Side-chain substitutions in a minibinder against a bacterial Activator of Hsp90 ATPase homologue 1/2-like C-terminal domain-containing protein

Target sequence: MARRIRQTVTINATPRAVYEALMDSRRHAKFTGGAARISRKVGGAFSVFDGYARGVNVALERNRRIVQTWRANDWPARHYSLVTFALTKASKGTRLTFTQTNIPADQVESVRQGWKEFYWTPLKAMLETPARPKRARPSSRRPASVASAARPRGTPGTARR

Starting binder, 63 residues: DLEELINKLEQMIVELIMEGKERGFKVMLKDGVVIFKADSKEEAEKIFKFLEEFIKEEIEKNK

Modelled complex:
């Protein structure tokens, strides 16, 4: 019964852009939709997704690798996982290799799906999108007047409701 | 079984990292090796005290 995941994502952006999106509080908050406070120091703490997830930085190799302890607030008390974001330059951008170990056994599939939905998808959307145009709606391919509806947000391992 | 031993090892690594944070010393993982790092005599003393307690506790678990 494995309590770990490994995922690989290719992002059409530089390793620096990916690293900064993961380590800069404002950029992290932008793509996840939740408040983030992230120390830039080894040993420093972080809190993301409006406090749903927290941990400490274990290793920081600028533009290459981030290692953190990581827990969701609804995990067993004091239960931490270990996450690694490894960034390698690819022919068109960055290959992000993500691993997480010591996941609570009943959370593995939820966490696996959550990283895809709440991290990789919106991260790619933010970093691969050209500078945001100021275009009049509804002349774009986007939905017109319905765009005011709030979109649900979440974190890895979080049920929406 | 082997999977349970791996799970326990991975759990112990994270527990070591968090204990280091709480006690004021660094625990690193590099290429499958757990590294305790001290940048001062005080940190080294904390590491040695922790390792004594950790080893004693692990011996008791295997009785």
């Amino acid at each position: 019964m494995a309590r770990r995941i490994r995922q690989t994502v290719t992002i059409n952006a530089t390793p620096r852009a990916v690293y900064e999106a993961l380590m800069d509080s404002r950029r992290h908050a932008k793509f996840t939709g939740g408040a983030a406070r992230i120390s830039r120091k080894v040993g420093g703490a972080f809190s993301v997704f409006d406090g749903y997830a927290r941990g400490v930085n274990v290793a920081l190799e600028r533009n290459r690798r981030i290692v953190q302890t990581w827990r969701a607030n609804d995990w067993p008390a004091r239960h931490y996982s270990l996450v690694t974001f490894a960034l390698t330059k690819a022919s068109k951008g960055t290959r992000l290799t993500f691993t997480q170990t010591n996941i609570p056994a009943d959370q593995v599939e939820s966490v696996r799906q959550g990283w895809k939905e709440f991290y990789w998808t919106p991260l790619k959307a933010m970093l691969e999108t050209p500078a945001r145009p100021k275009r009049a709606r509804p002349s774009s391919r986007r939905p017109a007047s319905v765009a005011s509806a709030a979109r649900p947000r979440g974190t890895p391992g979080t049920a929406r409701r | 079984d082997l999977e349970e031993l791996i799970n326990k090892l991975e759990q112990m690594i994270v527990e070591l990292i968090m204990e280091g944070k709480e006690r004021g010393f660094k625990v690193m993982l590099k290429d499958g090796v757990v590294i305790f790092k001290a940048d001062s005599k005080e940190e080294a003393e904390k590491i040695f005290k922790f390792l004594e307690e950790f080893i004693k506790e692990e011996i008791e678990k295997n009785k």

The target site lay mainly on β-strands, with nonpolar residues such as V56, V58 and L82, the polar T69, S81, T101 and N102, and the basic R4. Loops added residues including Y80 and R78. The starting binder, which served as the initial baseline, laid its first helix across this surface. All structures and effects on binding reported here were computed, not measured in an experiment.

Round 1. N7→Y, E10→H, I17→Y and M18→Y were made together in the helix. N7 had hydrogen-bonded to target M1 and R4, and E10 had formed a salt bridge with R4. I17 had rested against target V58 and T69, and M18 against T69 and Y80. The variant came out far behind in the prediction and could not be placed reliably. Added bulk and the lost acid may both have contributed.

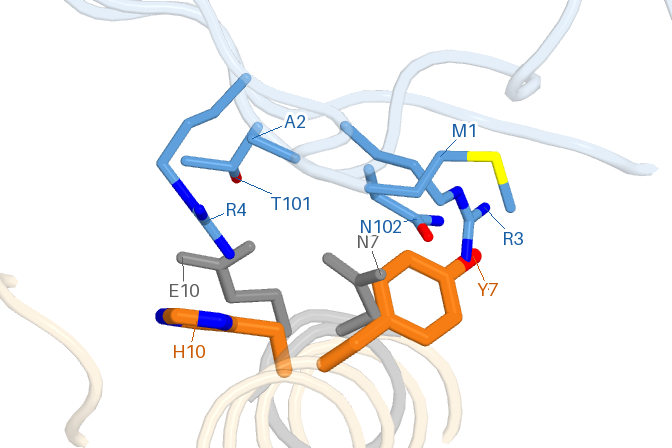
N7→Y and E10→H are overlaid on the baseline pose near target M1, R4 and T101, with old side chains gray, new ones orange and target residues blue. In every panel, a dashed line is a polar contact in that particular model; the text goes by what most predictions agree on, which may be fewer bonds.

Round 2. N7→D, Q11→K and V14→T in the helix were combined with L29→M in the first strand. N7 had hydrogen-bonded to target M1 and R4, Q11 had touched N102, V14 had met Y80 and S81, and L29 had only grazed R65 and L82. This design outperformed the start in silico and became the baseline. D7 formed a salt bridge with target R4, while K11 and T14 kept their predecessors' partners. M29 lay against target V58 and L82 and made a backbone-to-backbone hydrogen bond with V58. Elsewhere, binder I17 lost target V58, and binder D31 approached the like-charged target E61. The salt bridge and strand contact plausibly helped, but no substitution could be credited individually.

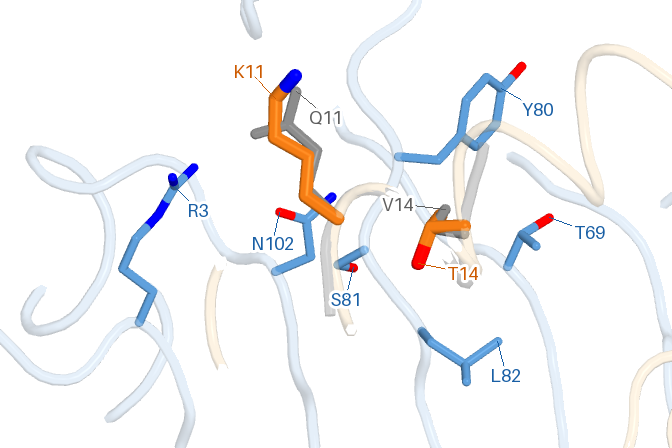
V14→T and Q11→K are shown with target Y80, S81, L82 and N102.

Round 3. E10→R reversed the charge of a helix residue that had paired with target R4 and touched T101. The result was a poorer predicted binder. R10 still reached T101 but placed a positive charge beside R4. Repulsion in place of attraction probably outweighed gains elsewhere, including hydrogen bonds from binder T14 to target Y80 and N102.

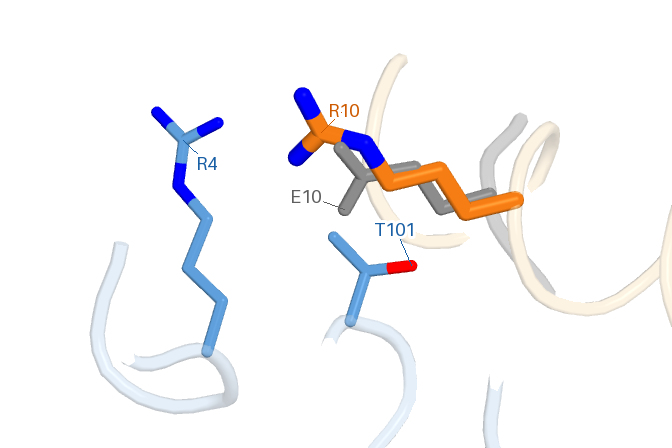
E10→R is shown beside target R4 and T101.

Round 4. M29→T altered the strand residue lying against target V58 and L82. The variant was far inferior by the score, with no dependable binding arrangement. Threonine is short, branched and partly polar, so it likely could not cover this nonpolar patch as methionine had.

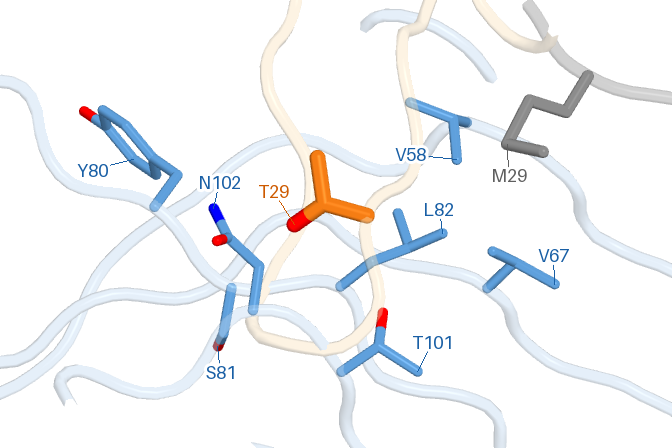
M29→T is superimposed on the baseline pose near target V58, V67 and L82.

Round 5. K21→P replaced a helix lysine that had contacted target G43 and V56. It underperformed by a wide margin in silico, and its position on the target was uncertain. Proline lacks both lysine's reach and the backbone NH needed for helical hydrogen bonding, so it may have removed contacts and distorted the helix at once.

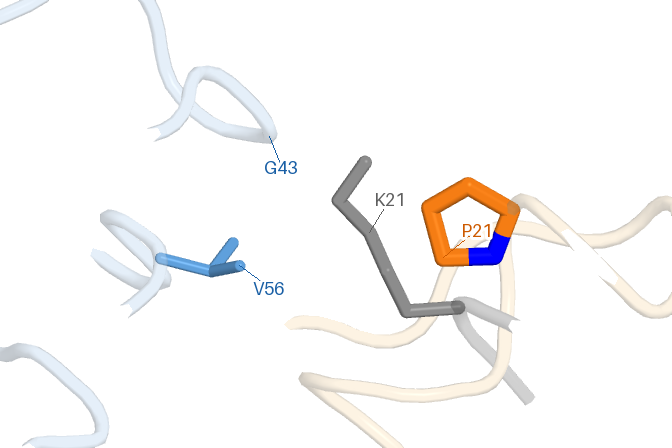
K21→P is overlaid on the baseline pose beside target G43 and V56.

Round 6. M18→N changed a helix residue that had spanned target V56, T69 and Y80. The prediction put it well behind the baseline. N18 retained only Y80, and neighboring binder I17 lost target T69. A short polar amide was apparently a poor substitute for a long nonpolar chain on this largely hydrophobic surface.

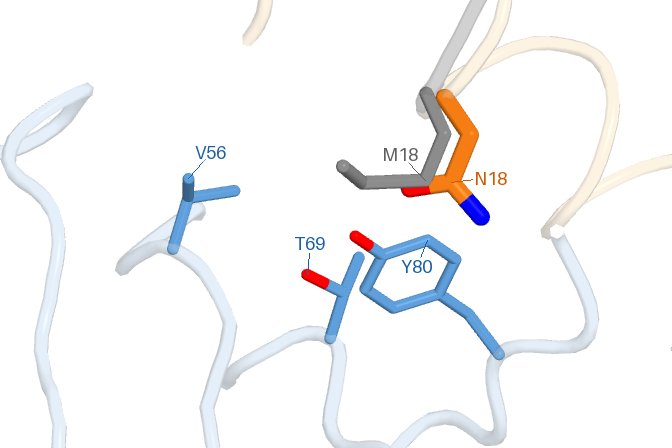
M18→N is shown with target V56, T69 and Y80.

Round 7. E22→H replaced the helix glutamate that had formed a salt bridge with target R78. This variant was a much poorer predicted binder. H22 made no lasting contact with the target. Histidine is mostly uncharged at neutral pH, so loss of the charge pair was the likely cause.

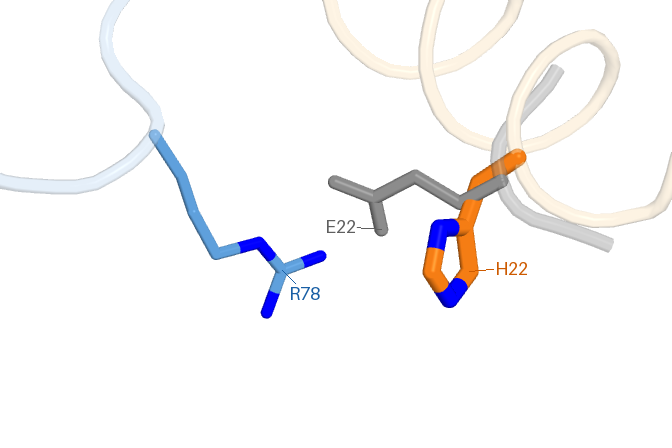
E22→H is shown near target R78.

Round 8. Four helix substitutions were combined: E3→D, I17→Y, M18→L and K21→Q. E3 had paired with target R4, I17 had touched T69, M18 had covered V56, T69 and Y80, and K21 had met G43 and V56. By the score, the combination was greatly inferior, and its placement was unreliable. I17→Y had also appeared in round 1, which suggested crowding by the ring, but it was never tested alone.

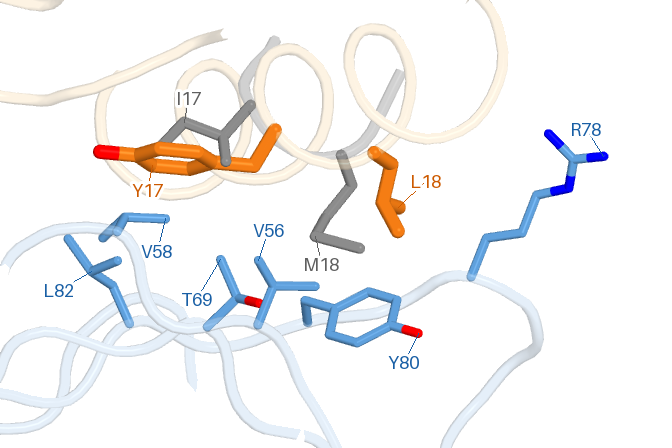
I17→Y and M18→L are superimposed on the baseline pose near target V56, V58, T69 and Y80.

Round 9. E10→D shortened the helix acid that had bridged to target R4 and touched T101. The variant came out ahead in the prediction and was carried forward as the baseline. D10 kept T101 but lost the salt bridge, and binder D31 no longer sat close to target E61. Relief of that repulsion may have helped, although the contacts did not clearly explain the gain.

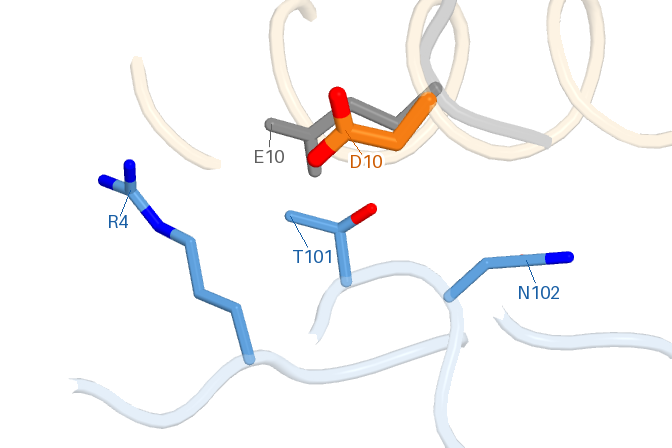
E10→D is shown with target R4, T101 and N102.

Round 10. D10→N exchanged the acid touching target T101 for an amide of similar size. The design underperformed heavily in silico, and no trustworthy complex emerged. Because the shape had hardly changed, the result suggested that negative charge near target R4 mattered even without a direct salt bridge, consistent with round 3.

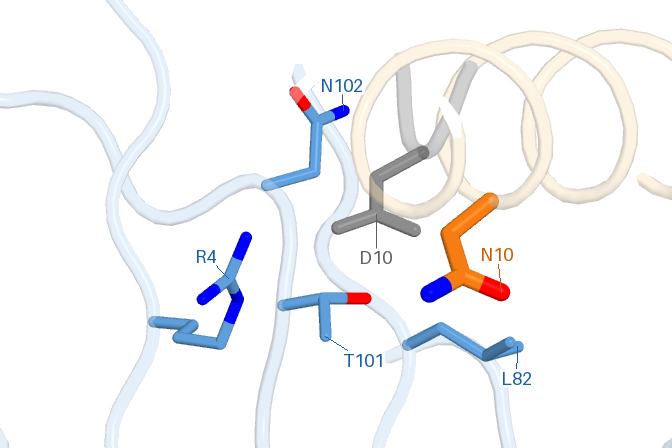
D10→N is shown near target R4, T101 and N102.

Round 11. E3→I in the helix accompanied V27→I, M28→I and M29→D in the strand. E3 had by now only brushed target R4, as had V27 with G43 and M28 with V42 and V58. M29 had sat firmly against V58 and L82. The variant fell far behind in the prediction and had no well-defined placement. An acid on the nonpolar patch was a plausible cause, though the other substitutions could have contributed.

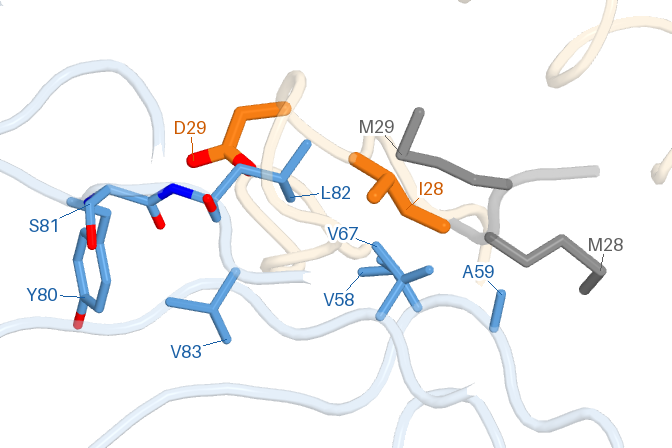
M29→D and M28→I are overlaid on the baseline pose near target V58, A59, V67 and L82.

Round 12. M29→F put an aromatic ring at the strand position facing target V58 and L82. It was a far poorer predicted binder. F29 nevertheless kept both contacts and the backbone hydrogen bond to V58, so lost contacts could not account for the result. Taken with round 4, this suggested that the patch suited a long, flexible side chain better than a rigid ring or a short polar group.

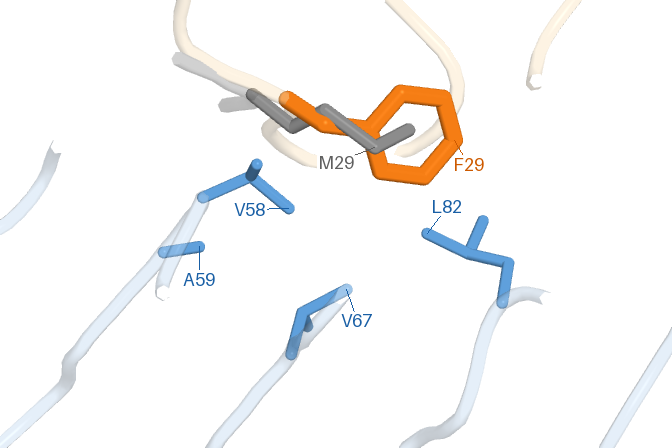
M29→F is shown against target V58, A59, V67 and L82.

Round 13. K21→D reversed the charge of the helix residue that had hydrogen-bonded to the backbone of target G43 and rested on V56. The variant was far inferior by the score and could not be positioned with confidence. Aspartate cannot donate a hydrogen bond to a backbone carbonyl and offers little nonpolar surface, so it probably filled neither of lysine's roles.

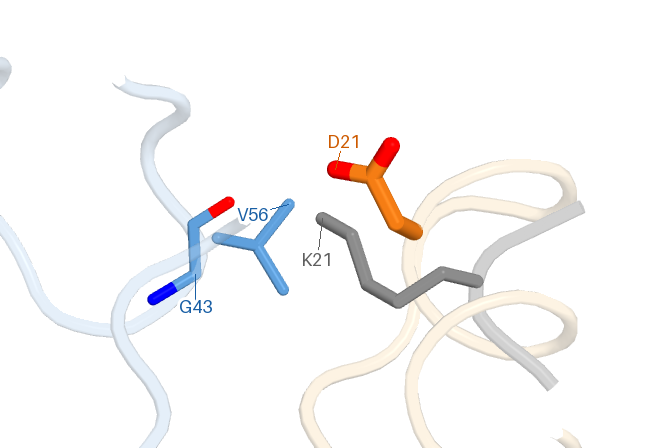
K21→D is superimposed on the baseline pose beside target G43 and V56.

Round 14. M28→F enlarged a strand residue that had made only marginal contact with target V42 and V58. The variant was about level in the prediction and was not retained. F28 settled against V42, but this contact, probably a peripheral one, appeared to add little.

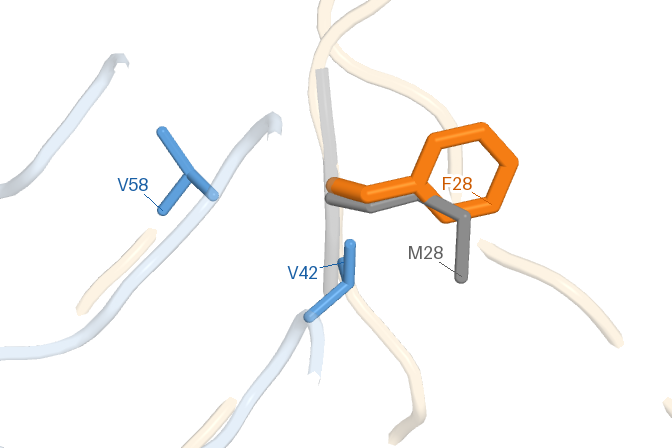
M28→F is shown with target V42 and V58.

Round 15. D1→S changed the binder's N-terminal residue, which had no persistent target contact. The two designs performed about equally in silico, and D1 was kept. S1 also stayed clear of the target, which likely explained the tie. Binder M18 regained contact with target V56, without evident benefit.

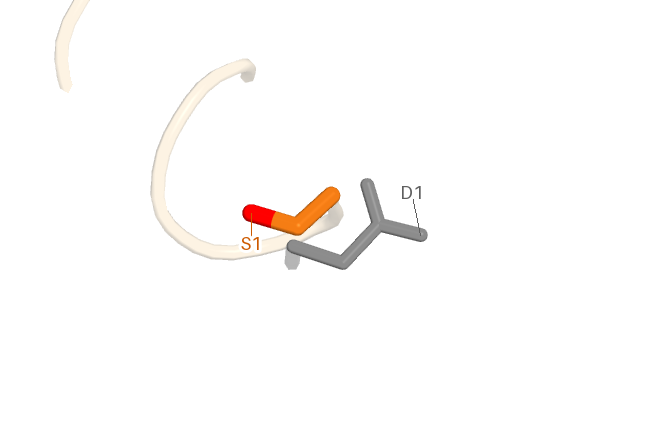
D1→S is shown with no target residue close enough to be drawn.

Round 16. G32→D added an acid at a binder loop position that had not engaged the target. Predicted binding was essentially unchanged, and the baseline stood. D32 formed a salt bridge with target R65. Such a pair at the edge of an interface may gain little because it competes with water.

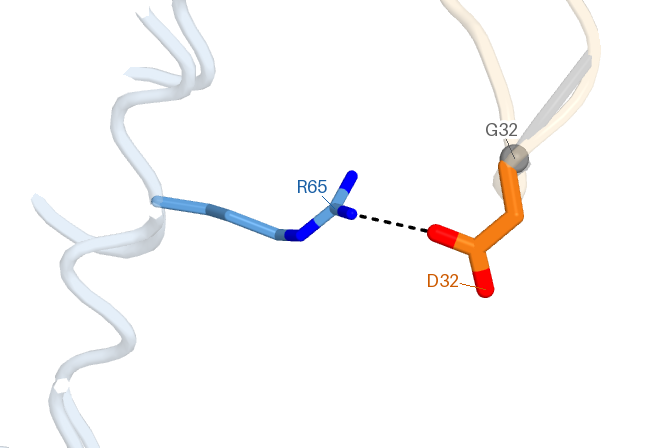
G32→D is shown beside target R65.

Round 17. E4→F, I6→W, D10→T and T14→E were introduced together in the helix. Binder E4 had made no stable contact, I6 had skimmed target R4, and D10 had touched T101. T14 had nestled against target Y80, S81 and L82 and hydrogen-bonded to N102. The variant came out far behind in the prediction, with no reliable placement. Losing the acid at position 10 and putting a larger, charged residue into the close fit at position 14 were likely contributors, but their effects were not separated.

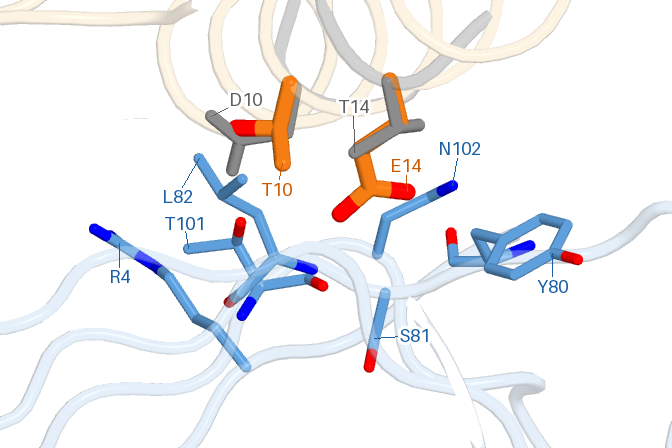
T14→E and D10→T are overlaid on the baseline pose near target R4, Y80, S81, L82, T101 and N102.

The best design overall came from round 9 and carried N7→D, E10→D, Q11→K, V14→T and L29→M. It was a far better predicted binder than the start, and its interface was modelled with confidence.

Final binder: DLEELIDKLDKMITELIMEGKERGFKVMMKDGVVIFKADSKEEAEKIFKFLEEFIKEEIEKNK

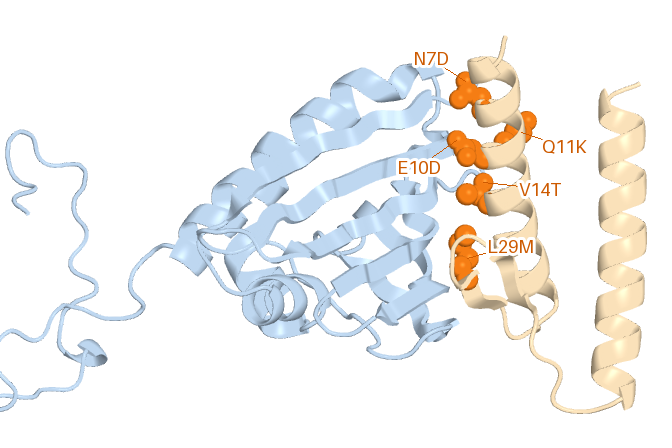
The final complex is shown with the target pale blue, the binder pale orange and the side chains that differ from the start as orange spheres.

The predictions favored a helix with acids near the target's arginines and flexible chains over its nonpolar surface. Binder position 10 called for an acid, preferably aspartate, near target R4 and T101, and position 22 for glutamate opposite R78. Between them, the favored design used M18 against target T69 and Y80, and K21 reaching the G43 backbone across V56. In the strand, M29 covered target V58 and L82 and paired with the V58 backbone. K11 at target N102, the small T14 at Y80, S81, L82 and N102, and I17 at T69 completed the interface, although none was tested alone.

The predictions argued against a neutral or positive residue at binder position 10, loss of the acid at 22, a short polar residue at 18 or 29, a ring at 29, and proline or aspartate at 21. The substitutions tried at positions 1, 28 and 32 made little predicted difference, even when they added a contact.